The starting design is a 69-residue minibinder modelled against a glyoxalase-like domain-containing protein, with its third strand lying alongside a strand of the target. All structures and effects on binding described here are computed predictions rather than measurements.

Target sequence: MHFDLTSASLEDQRNTVAKALELGGRHVDIGQLPEEEHVVLADPEGNEFCVIEPGNTFLAECGFVGALACDGSQEVGYFWSEALDWPLVWDQDQETAIRSPHGGPKITWGGPPFDAKTGPNRLRFALSGSLAEIDRLVSLGAVRLGTGENGRVEMADPDGNEFSVVVTR

Starting design: MERRFKMIFVDSDGEIVEEKSVTLEEAFEELAERNPRVGIEQTALPDIVVTLIPDSDGSGIAFVIIRPE

Structure prediction before any mutation:
């Protein structure tokens, strides 16, 4: 799971990268080809993120936080579309994306191949909702795992990726 | 009694426009009123949540940070 940040210009892209490095970020070597224009960085804790080139058409309608890119199956993309009530805006080659009808960033799932899951994910979704909402999420294919810290209910999506729900009224 | 968090509202220019002291439940109840959105947190230490706000909620807020006081 990583964020894709947009750029208004090449200068904006360079400034974003320079600021990230100043704050303790670092470049990540992922074997990019020279023609690939996005910049891959990691924060000081090792969370990867991308600074996307200007003129990227997939993110053209999005703000600075353009997308949240996840590893996941096509079927988990369908689950999150229903869970969040966000329409699918991409569904090709087992890759999916959703976006709120109210705008904002896209959430994407890349499809196969999948890396083996070796433990809890570093980052997870945090939702809020009633006990009825938790029951609805289970009916859509989520699994309740237990209770966590700070009033959270811990859950897994259909791919087995953890998320939490802060119970509200 | 309940743990207190700071709820920090950030606009699309990256400027902090509001801060307030809340419980975690209060923070998520307020966020529920701003249209459906999703938060991101660290699994091992879920003390900090960044919530992305849809552009069309009319507030000009781009995201909200919830962190310990």
């Amino acid at each position: 799971m990583h964020f894709d940040l947009t750029s208004a210009s090449l200068e904006d892209q360079r400034n974003t990268v320079a600021k990230a490095l100043e704050l303790g970020g670092r470049h990540v070597d992922i074997g990019q080809l020279p023609e690939e224009e996005h910049v891959v960085l990691a924060d000081p804790e090792g969370n990867e993120f991308c600074v996307i080139e200007p003129g990227n058409t997939f993110l053209a309608e999005c703000g600075f936080v353009g997308a949240l890119a996840c590893d996941g199956s096509q079927e988990v993309g369908y689950f999150w579309s229903e869970a969040l009530d966000w329409p699918l805006v991409w569904d090709q080659d087992q890759e999916t994306a959703i976006r709120s009808p109210h705008g904002g960033p896209k959430i994407t799932w890349g499809g196969p191949p999948f890396d083996a899951k070796t433990g809890p994910n570093r980052l997870r979704f945090a939702l809020s909702g009633s006990l009825a909402e938790i029951d609805r999420l289970v009916s859509l294919g989520a699994v309740r795992l237990g209770t966590g810290e700070n009033g959270r209910v811990e859950m897994a999506d259909p791919d087995g990726n953890e998320f939490s729900v802060v119970v509200t009224r | 009694m309940e743990r207190r968090f700071k709820m920090i509202f950030v606009d699309s220019d990256g400027e902090i426009v509001e801060e307030k002291s809340v419980t975690l439940e209060e923070a998520f109840e307020e966020l529920a009123e701003r249209n459906p959105r999703v938060g991101i947190e660290q699994t091992a230490l879920p003390d900090i949540v960044v919530t992305l706000i849809p552009d069309s909620d009319g507030s000009g807020i781009a995201f909200v940070i919830i962190r310990p006081e």

Binder residues G39, E41 and T43 form backbone hydrogen bonds with target A126, R124 and R122, respectively. Binder V38 and I40 rest against hydrophobic target side chains around F125, while E41 forms salt bridges with target R124 and R152. To the sides, the binder's first helix meets target N150 and V166, and its loops reach target H102.

The first candidate, L45->R, is predicted to perform on par with the starting design, which remains the running best. The loop leucine has no stable contact, whereas arginine forms a salt bridge with target E45. An exposed charge pair may gain little over contact with water.

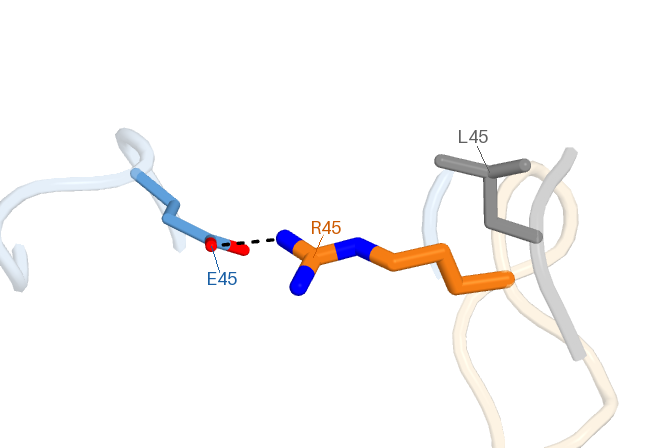
Binder mutation L45->R beside target E45, with the old side chain in gray, the new one in orange and the target residue in blue. Dashes in these pictures mark polar contacts in a single prediction; only those that persist from model to model count as bonds in the text.

The binder is next altered by F28->L, V38->P and E41->A, and its predicted grip is greatly loosened. The original residues supply helix packing against target S128 and V166, loop packing against target W86, F125 and L127, and the salt bridges to the arginines. The candidate cannot be placed reliably, and this comparison does not separate the mutations.

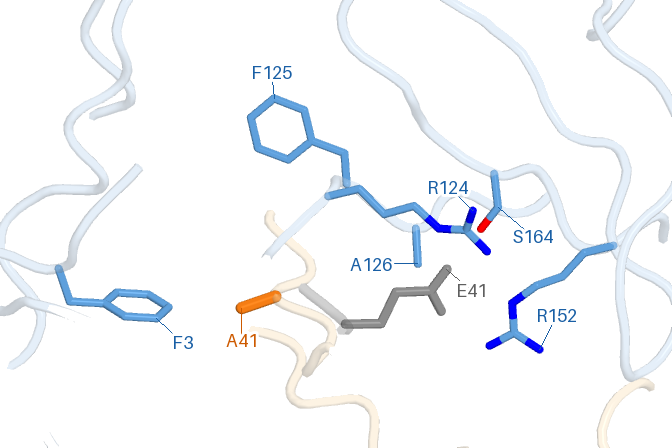
E41->A overlaid on the earlier pose, near target R124, A126 and R152.

With E41->P alone, predicted affinity falls and no dependable pose emerges. Proline lacks both the carboxylate that pairs with target R124 and R152 and the amide hydrogen used in strand pairing, so either loss could contribute.

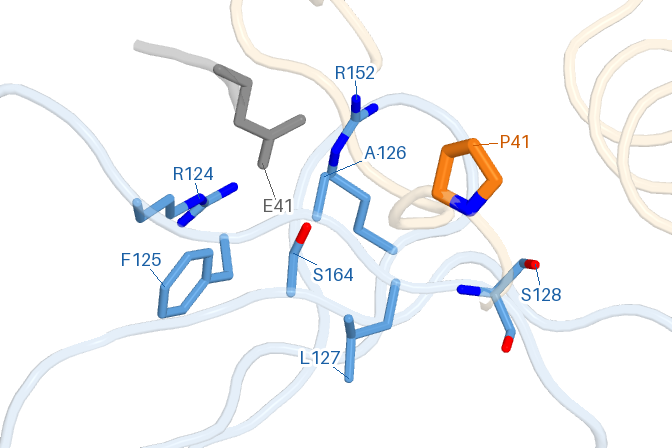
E41->P overlaid on the earlier pose, near target R124, R152 and S164.

For N35->L, P36->Y and L52->F together, the prediction is sharply reduced binding. In the running best, these loop residues respectively contact target H102, graze target W86 and rest on target F3 and P105. Phenylalanine might crowd the last site, but the candidate's placement is too uncertain to tell.

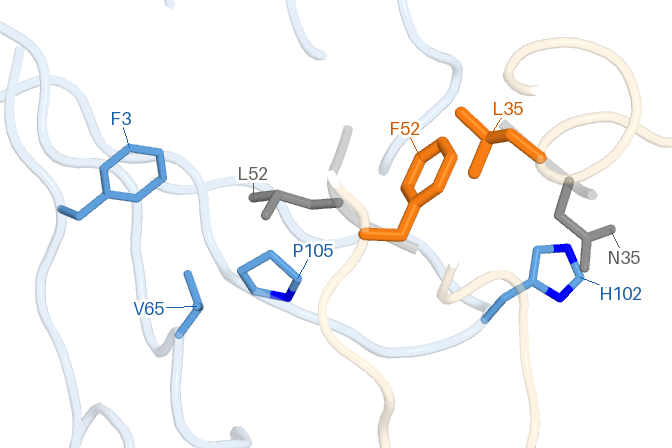
L52->F and N35->L overlaid on the earlier pose, with target F3, V65, H102 and P105.

Against the target, the candidate carrying I40->L, P46->A and D55->E is predicted to perform far worse than the running best. Binder I40 normally sits among target L68, L123 and F125, binder P46 contacts target R152, and binder D55 only skims the surface. Leucine's different branching may fit the hydrophobic patch poorly, although no trustworthy pose is available to support this.

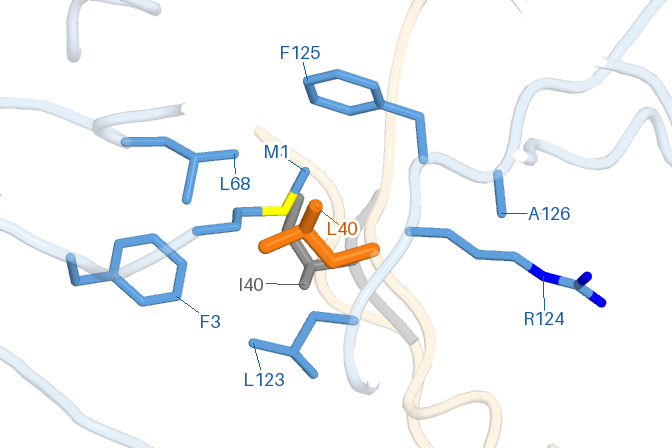
I40->L among target M1, F3, L68, L123 and F125.

Altering the binder by F5->L, E25->Q and E41->D loosens its modelled grip and leaves its position unresolved. Binder F5 and E25 make only marginal contact beforehand, which points to position 41. Aspartate keeps the charge but is one methylene shorter, and may not reach the target arginines as well.

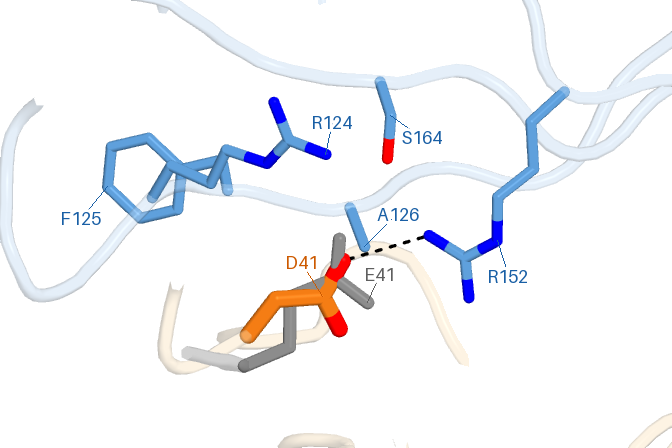
E41->D with target R124, R152 and S164.

When the binder is modified through R3->Q, E41->Y and P54->I, its computed affinity falls steeply, with no reliable pose. Binder R3 scarcely reaches target N150 in the running best, and binder P54 lies against target H102. Tyrosine cannot replace the glutamate's salt bridges, a plausible cause that is not isolated here.

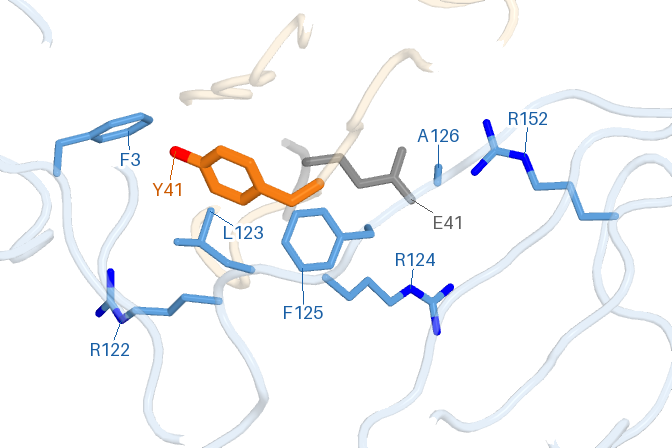
E41->Y with target R122, R124, F125 and R152.

For E41->A on its own, the prediction is greatly reduced binding, again without a settled pose. Alanine can still pair through its backbone, so the likely cost is the side chain, with its salt bridges and its hydrogen bond to target S164. This mutation could suffice to explain the second candidate, though the contacts do not show why it fares worse than proline.

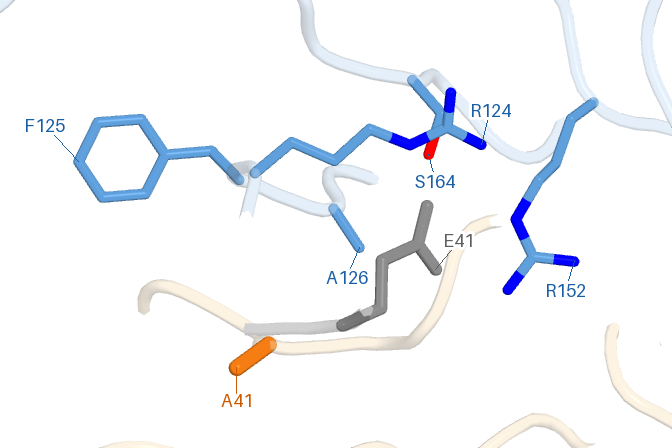
E41->A overlaid on the earlier pose, with target R124, R152 and S164.

The E25->A candidate is predicted to perform about as well as the running best. This helix glutamate only brushes target R169, and alanine makes no lasting contact, so there appears to be little to lose.

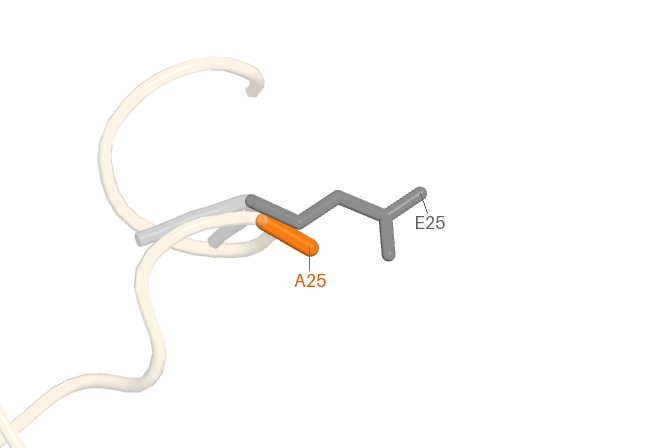
E25->A with the old binder overlaid on the new pose and no target residue near enough to draw.

The binder is then altered by R37->H, E41->R and D55->P, and its predicted grip is loosened. It adopts a different pose, in which H37 meets target T168 and P55 meets target H102, replacing glancing contacts. Binder R41 gives up the glutamate's partners for a backbone hydrogen bond to target N150. Repulsion from the target arginines may drive the shift.

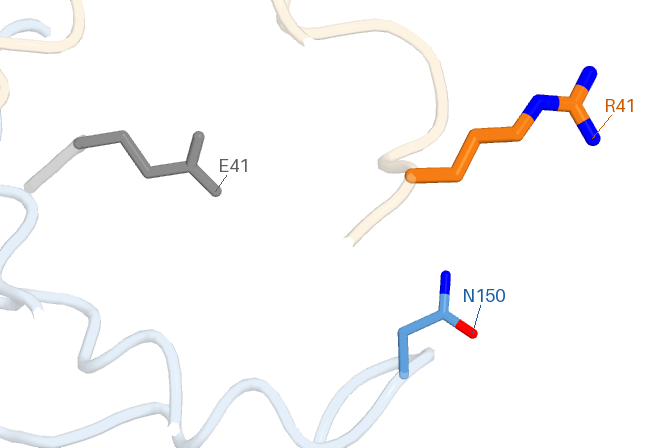
E41->R near target N150, with the old binder overlaid on the new pose.

Through I40->L, L52->E and S56->Y, expected affinity falls a long way, and the binder finds no convincing placement. Glutamate puts a charge where leucine lay against nonpolar target F3 and P105, and tyrosine replaces a serine hydrogen-bonded to target H102. Both candidates containing I40->L fare badly, but neither tests it alone.

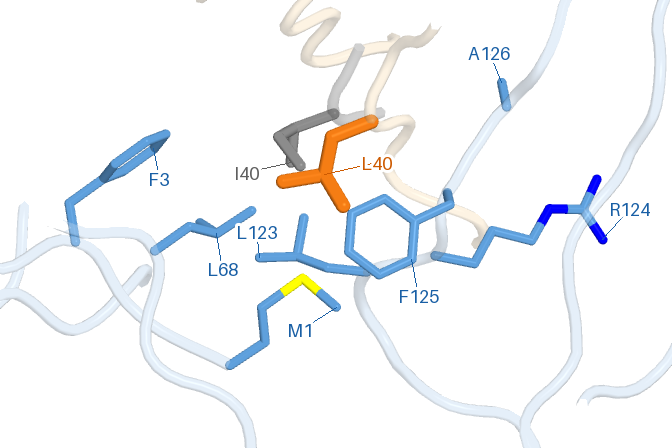
I40->L beside target F3, L68, L123 and F125.

Taken alone, F28->L is predicted to do essentially nothing to binding, so the starting design stays the running best. The ring's packing against target S128 and V166 gives way to a faint contact with target T168. New contacts elsewhere, including a backbone hydrogen bond from binder S12 to target F64, may compensate.

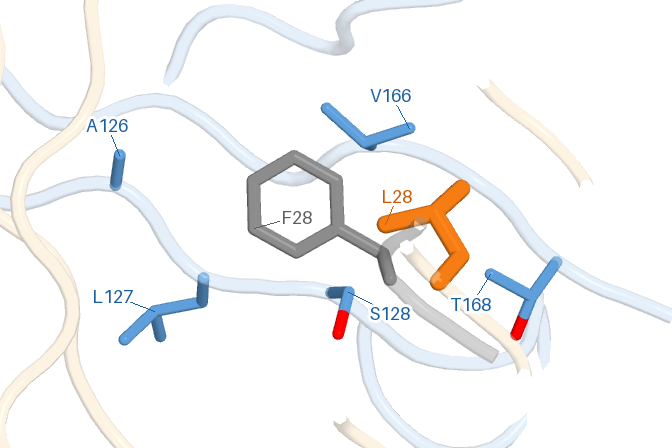
F28->L with target S128, V166 and T168.

The candidate combining G39->A, V49->Y and I53->N is predicted to perform far better than the running best, and all three mutations are carried forward. On the fourth strand, where valine hardly reached the target, tyrosine lies against target A126 and hydrogen-bonds to target R152. Binder A39 keeps the backbone pairing and may stiffen its strand, while position 53 has no stable contact before or after. Binder F28 also gains packing against target A126 and L127. Tyrosine offers the most visible explanation, but the gain belongs to the set.

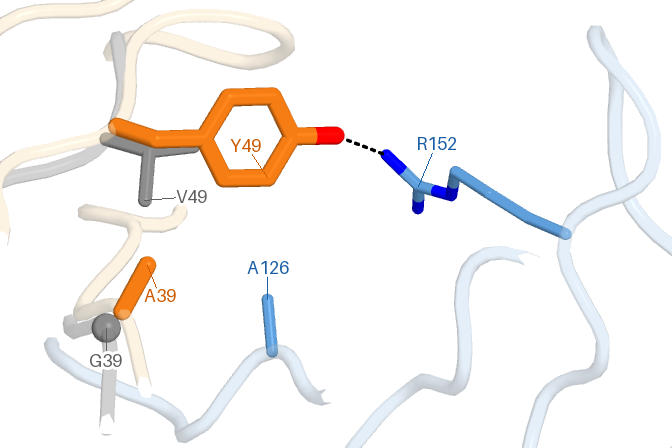
G39->A and V49->Y with target A126 and R152.

The new running best is altered by P36->Y. Its modelled grip is thereby tightened, and the mutation is kept. Proline at this loop position had been resting on target W86, yet tyrosine has no persistent contact, so the local contacts do not explain the gain. Binder N53 now meets target P105, which suggests an indirect adjustment of the loops.

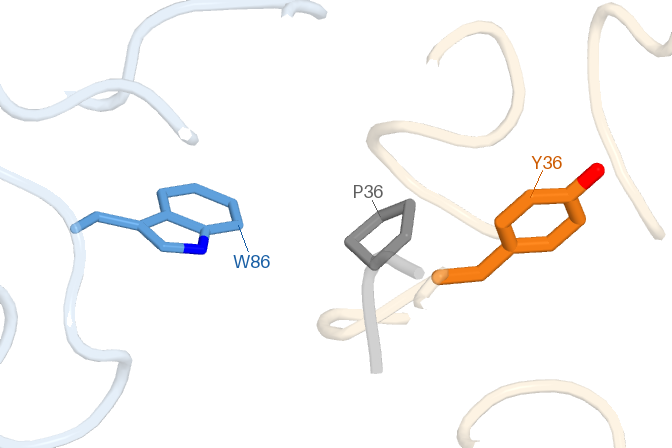
P36->Y near target W86.

With S56->L, predicted affinity holds steady and the running best is unchanged. Serine by now only grazes target H102, whereas leucine lies against H102 and G103. Binder N53 loses its contact with target P105, perhaps cancelling the benefit.

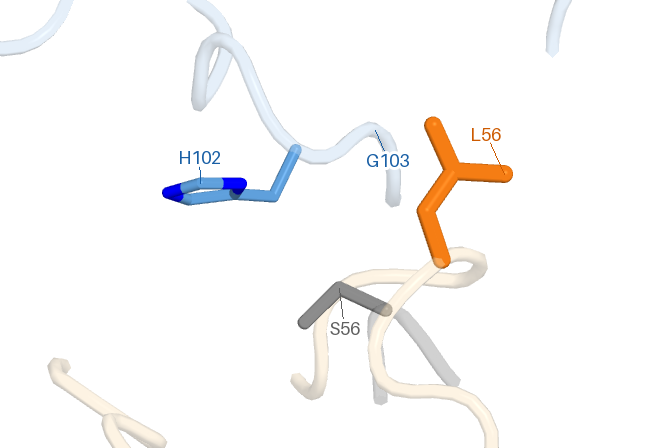
S56->L with target H102 and G103.

For N35->T, T43->W and Y49->V, the prediction is much weaker binding. Tryptophan keeps the backbone pairing and lies against target P120, R122 and R124, but lacks threonine's additional hydrogen bonds to the backbone of target N121 and R122. Valine forfeits the tyrosine's contacts with target A126 and R152, and position 35 loses a marginal one. The missing hydroxyl groups at 43 and 49 may both matter.

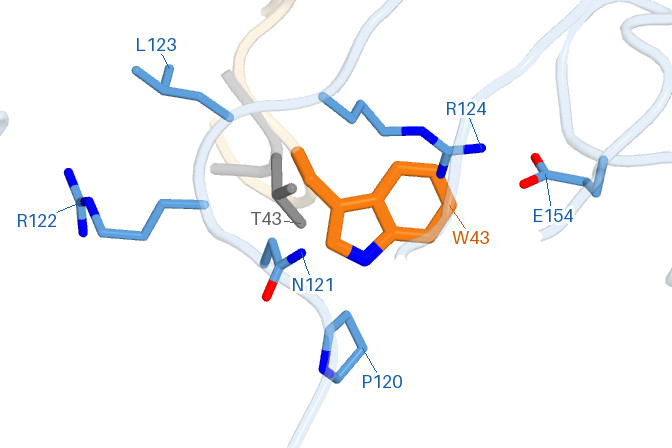
T43->W with target P120, N121, R122 and R124.

The candidate with A39->V, P46->E and N53->D is predicted to perform far worse than the running best. Valine adds packing against target A126, but binder F28 loses its own contact there, suggesting competition for space. Position 46 has no stable contact either way, and binder D53 trades target P105 for a light touch on target W86. Added negative charge could also contribute.

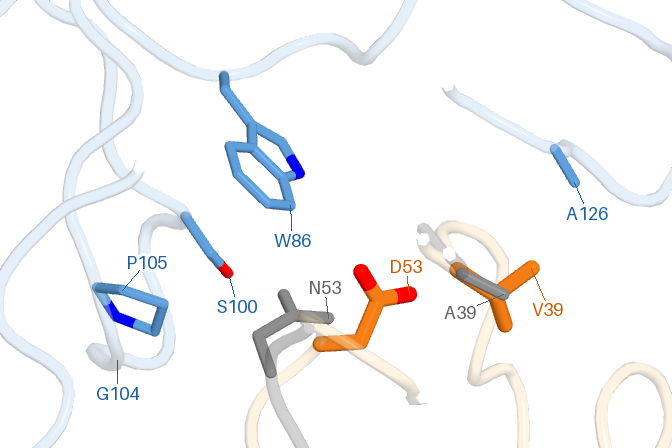
A39->V and N53->D with target W86, P105 and A126.

The best design overall carries P36->Y, G39->A, V49->Y and I53->N. Its interface is modelled with confidence, and its predicted binding ranks far above that of the starting design.

Final design: MERRFKMIFVDSDGEIVEEKSVTLEEAFEELAERNYRVAIEQTALPDIYVTLNPDSDGSGIAFVIIRPE

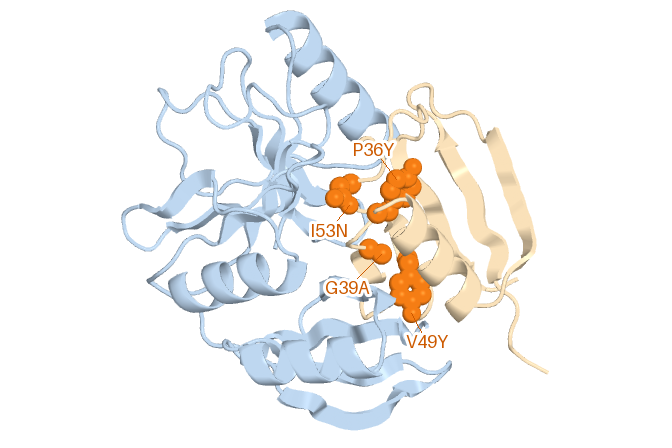
The whole final complex, with the target in pale blue, the binder in pale orange and the side chains that differ from the start as orange spheres.

Against this target, the predictions favor a binder strand that pairs with target R122, R124 and A126 and presents glutamate at position 41 to target R124 and R152. Every candidate replacing that glutamate ranks lower, making it the best-supported requirement. Nonpolar binder side chains cover the neighbouring surface: V38 on target L84, W86 and F125, I40 on target L123 and F125, and L52 on target F3, L68, P105 and I107. The favored binder also has a small residue at 39 and hydrogen-bonding threonine and tyrosine at 43 and 49, although the evidence for all these positions comes from combined mutations. Tyrosine at 36 helps in the improved background, apparently indirectly.

The predictions chiefly argue against removing the charge at binder position 41 and, more tentatively, against shortening that side chain, adding bulk at 39 or 43, or disturbing the nonpolar residues at 38, 40 and 52. They tolerate smaller side chains at 25 and 28 in the starting design, and give no reward for extra loop contacts from arginine at 45 or leucine at 56.